The target was a bacterial ester cyclase, with the sequence: MDNLTEIYLNYLGCLNDKDWRQLADFVSADVIHNGRRLGIDGYREMLIGNYRDIPDLRFEPELLVVQDTYVACRLSFRCTPTGEFLGLPVNGKKIRFAENVFYEFQEGKITEVWSVVDKAAIEKQL

The starting design was a 90-residue minibinder: DDYFGPGDMTAEQVSRELKKIRDRLRAALSSGLSDSQKESLKSDTREIASRAGKSPILQMMFQILIQLIEQGEKIISAIDLVDRMIKRVN

Co-folded model of the target and the binder:
Amino acid sequence: MDNLTEIYLNYLGCLNDKDWRQLADFVSADVIHNGRRLGIDGYREMLIGNYRDIPDLRFEPELLVVQDTYVACRLSFRCTPTGEFLGLPVNGKKIRFAENVFYEFQEGKITEVWSVVDKAAIEKQL
Amino acid sequence: DDYFGPGDMTAEQVSRELKKIRDRLRAALSSGLSDSQKESLKSDTREIASRAGKSPILQMMFQILIQLIEQGEKIISAIDLVDRMIKRVN
Repeated sequence: MDNLTEIYLNYLGCLNDKDWRQLADFVSADVIHNGRRLGIDGYREMLIGNYRDIPDLRFEPELLVVQDTYVACRLSFRCTPTGEFLGLPVNGKKIRFAENVFYEFQEGKITEVWSVVDKAAIEKQL
Repeated sequence: DDYFGPGDMTAEQVSRELKKIRDRLRAALSSGLSDSQKESLKSDTREIASRAGKSPILQMMFQILIQLIEQGEKIISAIDLVDRMIKRVN
């Protein structure tokens, strides 16, 4: 297992443990997410909000590709958004969906994230 | 289907085609993407991907780009991804 693979899996562990103090070990102070410079505080707030909206959220890797400073991962979710999710009236229904994410790392920390959720797959479950 | 056959694009050709995709995305920043623009961009992006070789990272980036185009909500993110793809192939 190469170093970046281990770092990324530890990052997912950090998310699943909701260890918001440790998040700065994995995410750059100036992180950009989907074209917006959230910074570490904004990134943390986004994740906290995600868990507020989806209390049983869990990040599980299905496909992981690491090359140089890049990570591409397909994440698999089985969870229960309590209300609206991505503009969809999920409202407490347990759903399954995937997210494809591409990350750039510098010095062991995430500096930029491109994230896409398969919204159409969620729509078909409603 | 031979991913390394004589039909594969060179890095320069991939870069040129990606720049065309980027220009079309930039043109849609103010108005958004119509359904026909989404279909055309997805089709052209799939064609580039099919001839761009078999790099797992690059192919995953193509998959993400196609999804961003289909959804049409994150055009700035799609443009930024294309910029990164261009840098990677050069």

All structures and effects on binding described here were computed rather than measured, and may be mistaken.

## Mutant 1: D80R

D80, on helix 4 of the binder, lay against the target's W114 and hydrogen-bonded to it, with the negative charge of target E112 close by. Due to D80R, the predicted interaction was greatly reinforced. The arginine kept contact with W114 and formed a salt bridge with E112. Turning repulsion into attraction probably outweighed the lost hydrogen bond and some lost packing at binder I57 and M60. This mutant became the parent.

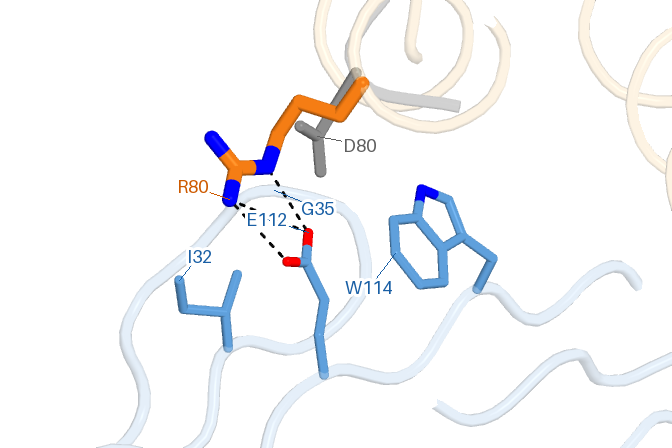
D80R beside target E112 and W114, with the old side chain in gray, the new one in orange and target residues in blue. Dashes in these pictures mark polar contacts in a single prediction; the discussion ignores those that don't recur across predictions.

## Mutant 2: I57T/Q67Y

On binder helix 3, I57 rested against target Q67, Y70 and F102, while the binder's own Q67 hydrogen-bonded to target N100 and touched V116. Predicted engagement of the target by the I57T/Q67Y mutant waned sharply, and the parent was kept. T57 gained a hydrogen bond to target Q67 but lost F102, whereas Y67 retained both partners. Weaker hydrophobic packing at position 57 is a plausible cause, although the bulkier tyrosine may have contributed.

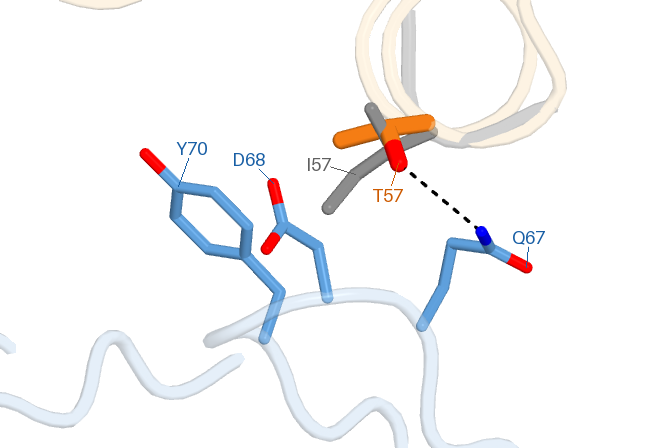
I57T near target Q67, D68 and Y70, with the parent laid onto the mutant's pose.

## Mutant 3: I57Y

The same isoleucine, in contact with target Q67, Y70 and F102, was replaced by tyrosine. Relative to the parent, I57Y was predicted to strongly disfavor complex formation, and it was dropped. Y57 kept those neighbors and added target V65, so the contacts do not explain the loss. The site may accommodate a compact aliphatic group better than a large ring with a polar tip.

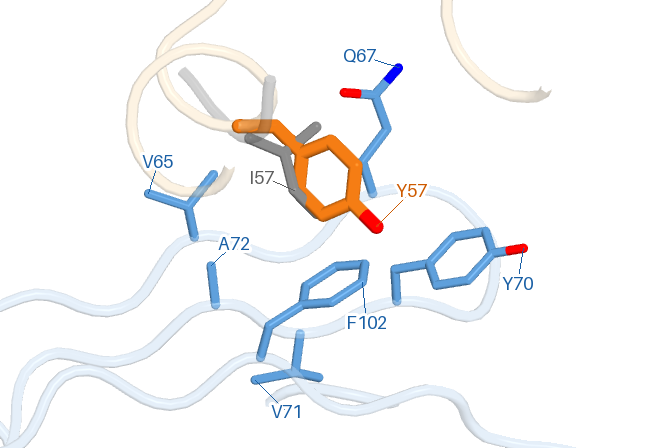
I57Y among target V65, Q67, Y70 and F102.

## Mutant 4: R80M

The parent's R80 paired with target E112 and leaned on W114. Due to R80M, the modelled interaction was severely undermined. Methionine only grazed target I32, G35, E112 and W114. A long but neutral side chain apparently could not stand in for the salt bridge, and arginine stayed.

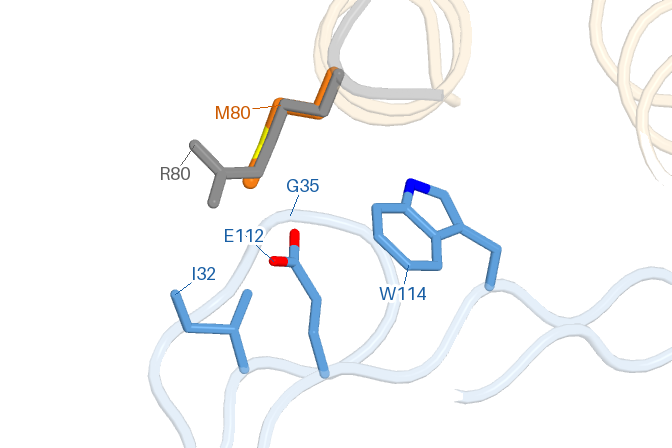
R80M with target I32, G35, E112 and W114.

## Mutant 5: D1T/I64P

Binder D1 lay in a loop without lasting target contact, whereas I64, in helix 3, nestled against target N100, V101 and F102. Computed engagement by the D1T/I64P mutant fell steeply, and neither mutation was kept. The binder could not be placed reliably on the target. Proline is the likelier culprit, since it lacks the backbone NH that a helix needs and also removes much of the hydrophobic side chain, but it was not tested alone.

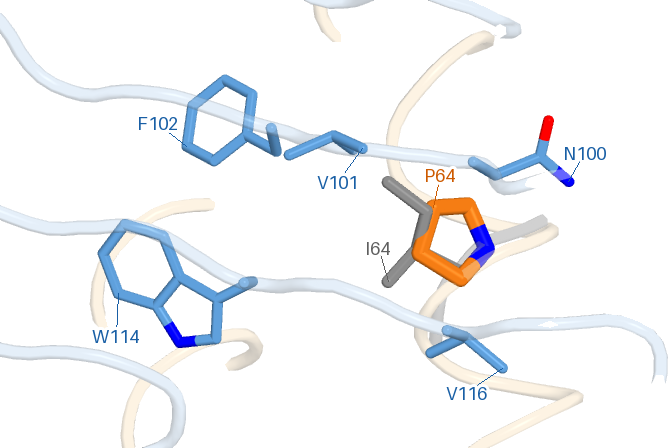
I64P laid onto the parent's pose, near target N100, V101 and F102.

## Mutant 6: R80H

Histidine was the next replacement for binder R80, the partner of target E112 and W114. Compared with the parent, R80H seemed in the model to disfavor complex formation heavily, and it was set aside. H80 still met W114 and hydrogen-bonded to E112. Histidine is shorter than arginine and mostly uncharged at neutral pH, which suggests that a hydrogen bond was a poor substitute for an ion pair here.

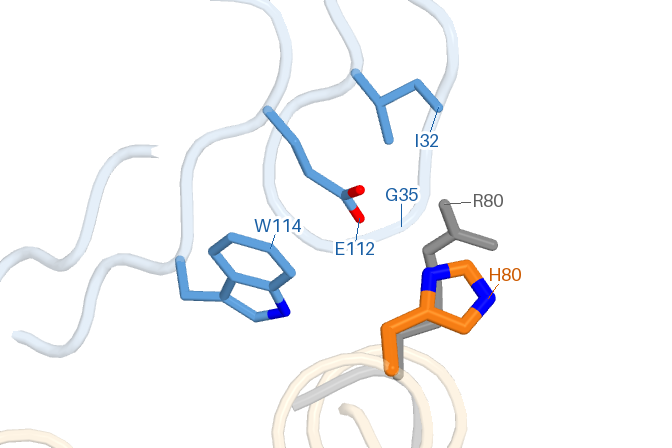
R80H next to target E112 and W114.

## Mutant 7: Q71V

Q71, in binder helix 3, made a hydrogen bond to the backbone of target V117. With Q71V, the predicted interaction was undermined, so glutamine was retained. Valine merely brushed target V116. Its short, nonpolar side chain cannot hydrogen-bond, which probably accounts for the decline.

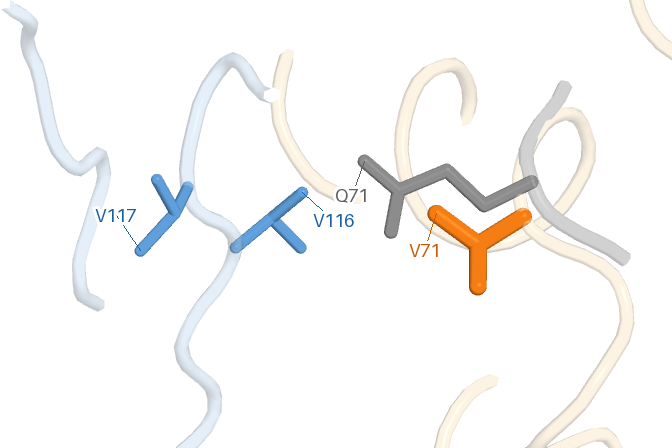
Q71V alongside target V116 and V117.

## Mutant 8: R80D/L81E

In binder helix 4, R80 bridged to target E112 and touched W114, and its neighbor L81 sat against target F102 and W114. Engagement by the R80D/L81E mutant was predicted to wane drastically, and the parent stood. No dependable bound arrangement emerged. The pair presumably restored the repulsion with E112 while pressing a carboxylate against an aromatic surface, though the share of each mutation is unknown.

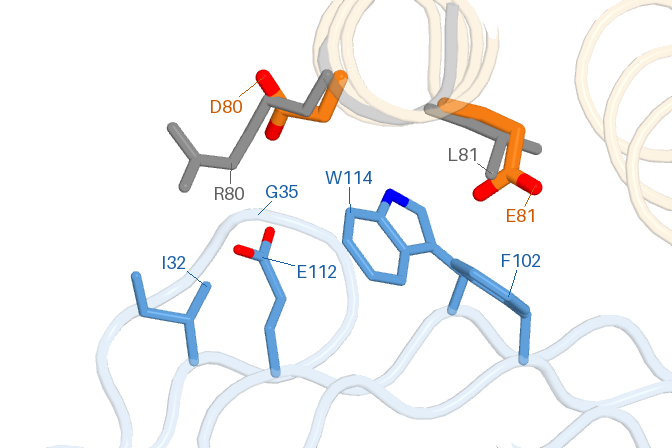
R80D/L81E superimposed on the parent's pose, with target F102, E112 and W114.

## Mutant 9: L68M/R88E

Binder L68, in helix 3, touched target V116, and R88, in helix 4, lay against target Q67 and hydrogen-bonded to it. Relative to the parent, L68M/R88E was predicted to favor complex formation. M68 reached target W114 as well as V116. E88 preserved the hydrogen bond and met target Y70, despite lying near the like charge of target D68, and binder I57 regained target V65. Broader contact with the aromatic residues may explain the gain, but neither mutation can be credited alone. Both joined D80R in the new parent.

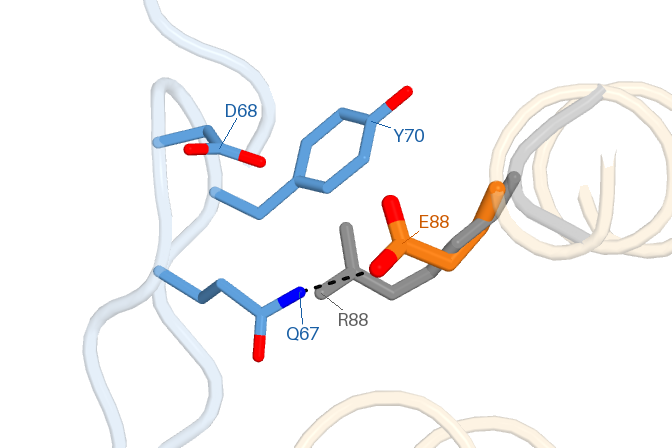
R88E near target Q67, D68 and Y70.

## Mutant 10: S77E/E88R

S77, in binder helix 4, abutted target N34 and formed a backbone hydrogen bond with W114, while E88 contacted target Q67 and Y70. Owing to S77E/E88R, the computed interaction was greatly weakened, and the pair was discarded. E77 stayed against N34 but lost the backbone bond, and R88 held target Q67 but not Y70. Binder K74 and R84 also lost some packing. A large, charged residue at position 77 may have displaced the helix, although the return to arginine could matter too.

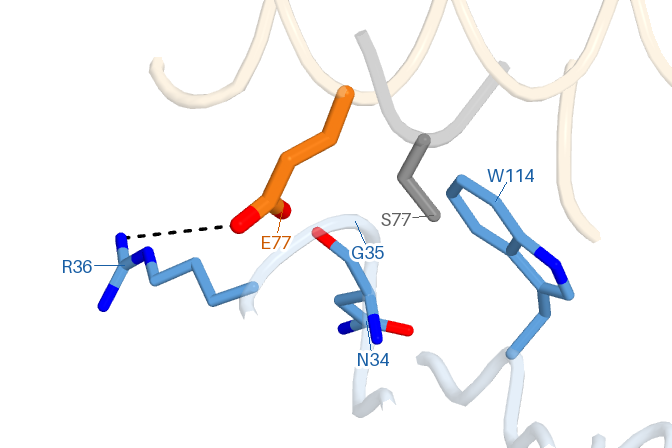
S77E beside target N34, G35, R36 and W114.

## Mutant 11: Q63S/Q67I/M68V

Along binder helix 3, Q63 skimmed target R74 and N100, Q67 hydrogen-bonded to N100 and touched V116, and M68 spanned W114 and V116. Modelled engagement by the Q63S/Q67I/M68V mutant dropped markedly, leaving the parent in place. The mutant's position on the target was too uncertain for contacts to be assigned. Isoleucine cannot reproduce the bond to N100, and adjacent β-branched residues tend to destabilize a helix, so either effect may have played a part.

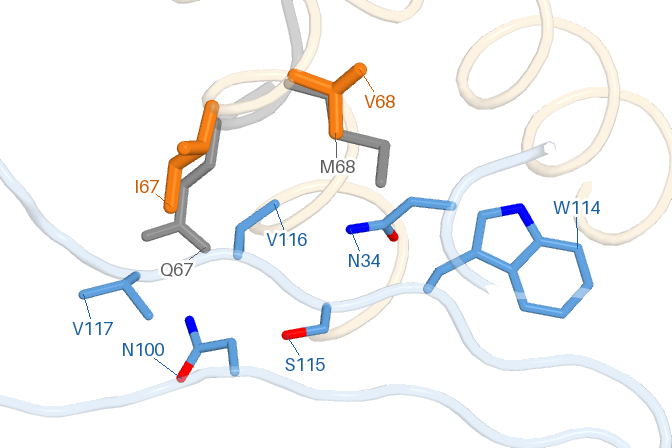
Q67I/M68V with target N100, W114 and V116.

## Mutant 12: R84M/E88N

R84, in binder helix 4, formed salt bridges with target E104 and E112 and lay along W114. Binder E88 met target Q67 and Y70, close to D68. Relative to the parent, R84M/E88N seemed to leave predicted complex formation essentially unaffected, and it was not adopted. M84 fitted against target Y70, F102, E104 and W114, and N88 kept Y70. Wider nonpolar contact and relief of the repulsion with D68 may have offset the lost polar bonds.

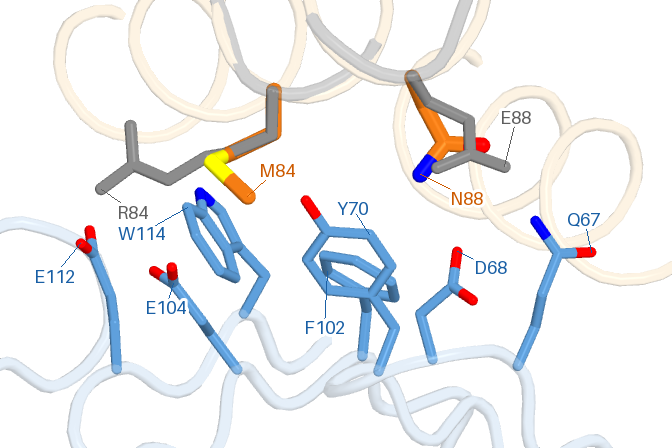
R84M/E88N among target Y70, F102, E104, E112 and W114.

## Mutant 13: R84A

Binder R84, which linked target E104, E112 and W114, was cut back to alanine. Due to R84A, the predicted interaction was undermined, and arginine remained. A84 made only glancing contact with target Y70, F102 and W114. Unlike methionine, alanine apparently gave up the salt bridges without offering much packing in exchange.

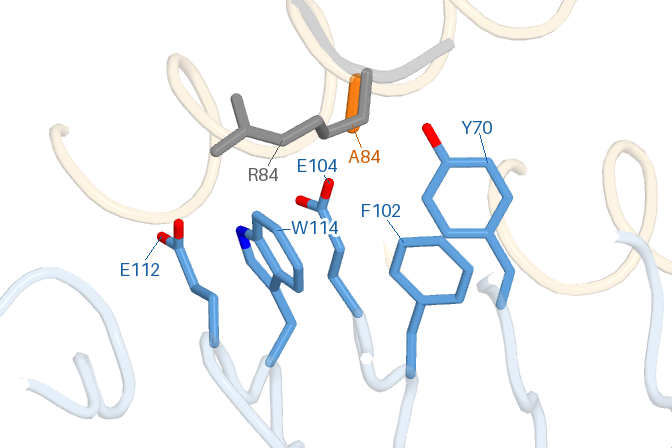
R84A facing target Y70, F102, E104, E112 and W114.

## Mutant 14: S55T/Q67M/R84W

S55, in a binder loop, lightly touched target Q67. The binder's Q67 hydrogen-bonded to target N100, and its R84 paired with target E104 and E112. Predicted engagement by the S55T/Q67M/R84W mutant diminished greatly, and none of the mutations was carried forward. T55 remained peripheral, M67 touched target V116 and D118 without bonding to N100, and W84 met target Y70, E104 and W114, while binder E88 lost Y70. The missing polar bonds or crowding by tryptophan could be responsible, but their effects cannot be separated.

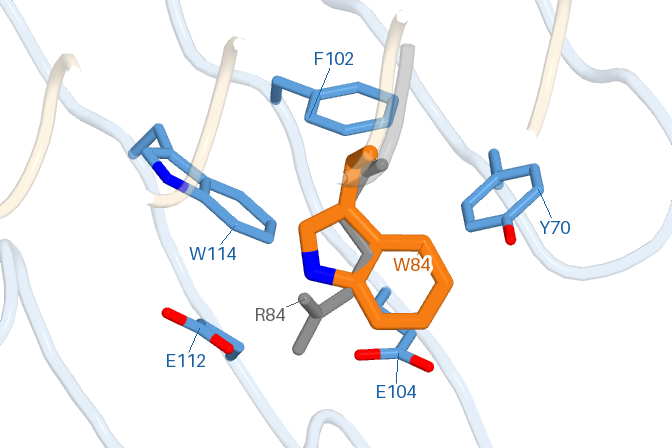
R84W amid target Y70, E104, E112 and W114.

## Mutant 15: S55M/S77A/E88V

In the parent, S55 grazed target Q67, S77 met target N34 and W114, and E88 contacted target Q67 and Y70 near D68. Compared with that design, S55M/S77A/E88V was predicted to favor complex formation. M55 settled against target Q67, A77 preserved both the N34 contact and the backbone bond with W114, and V88 kept Y70 without placing a charge beside D68. Binder M60 also gained target V65. Added packing and reduced repulsion probably helped, though no mutation was isolated. This mutant became the parent.

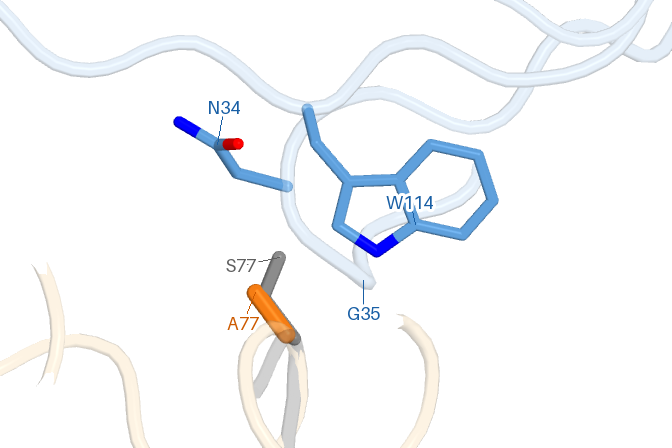
S77A next to target N34, G35 and W114.

## Mutant 16: D1S/S31T/K74L

Binder D1 and S31, the latter in helix 1, had no persistent target contact. K74, in a binder loop, rested on target N34 and hydrogen-bonded to the backbone of S115. Computed engagement by the D1S/S31T/K74L mutant persisted about unchanged, and the parent was kept. S1 and T31 stayed out of the interface, and L74 retained N34 without the hydrogen bond, suggesting that this bond contributed little.

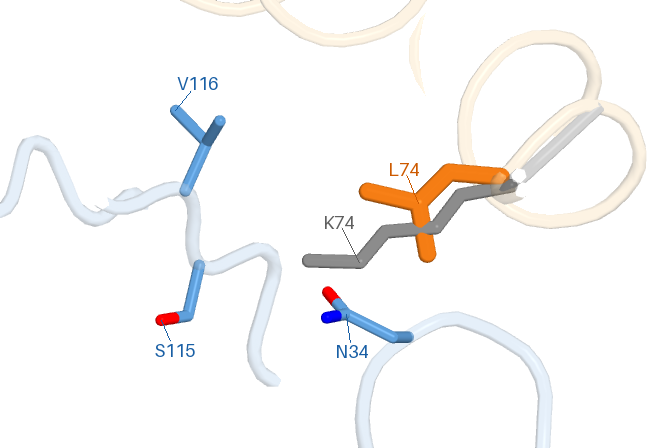
K74L near target N34, S115 and V116.

## Recognition of the target

The best design was mutant 15, predicted to bind far better than the start and differing from it by S55M/L68M/S77A/D80R/R88V: DDYFGPGDMTAEQVSRELKKIRDRLRAALSSGLSDSQKESLKSDTREIASRAGKMPILQMMFQILIQMIEQGEKIIAAIRLVDRMIKVVN

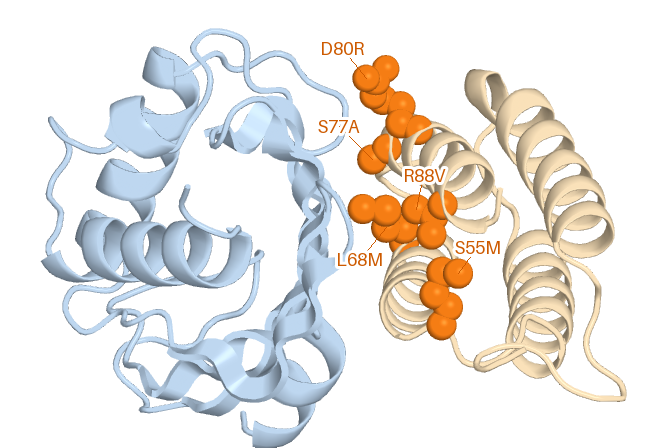
The whole final complex, with the target in pale blue, the binder in pale orange and the side chains that differ from the start as orange spheres.

The predictions favored a binder whose helices 3 and 4 covered the target's strands with aliphatic side chains. Binder I57, M61, I64 and L81 gathered around target F102, M60 lay against target L63, V65, A72 and C73, and M68 and L81 met target W114. Polar residues complemented this patch. The clearest preference was for arginine at binder position 80, opposite target E112. Glutamine was favored at 71, where it reached the backbone of target V117, and probably at 67, where it bonded to target N100. Position 84 appeared to need a long, flexible side chain, either arginine for the salt bridges or perhaps methionine for packing. A small residue at 77, methionine at 55 and valine at 88 were favored as a group, while position 74 tolerated leucine.

The predictions argued against tyrosine at binder position 57, valine at 71, aspartate, methionine or histidine at 80, and alanine at 84. On the less direct evidence of combined mutations, they also discouraged threonine at 57, proline at 64, glutamate at 77 or 81, and tryptophan at 84.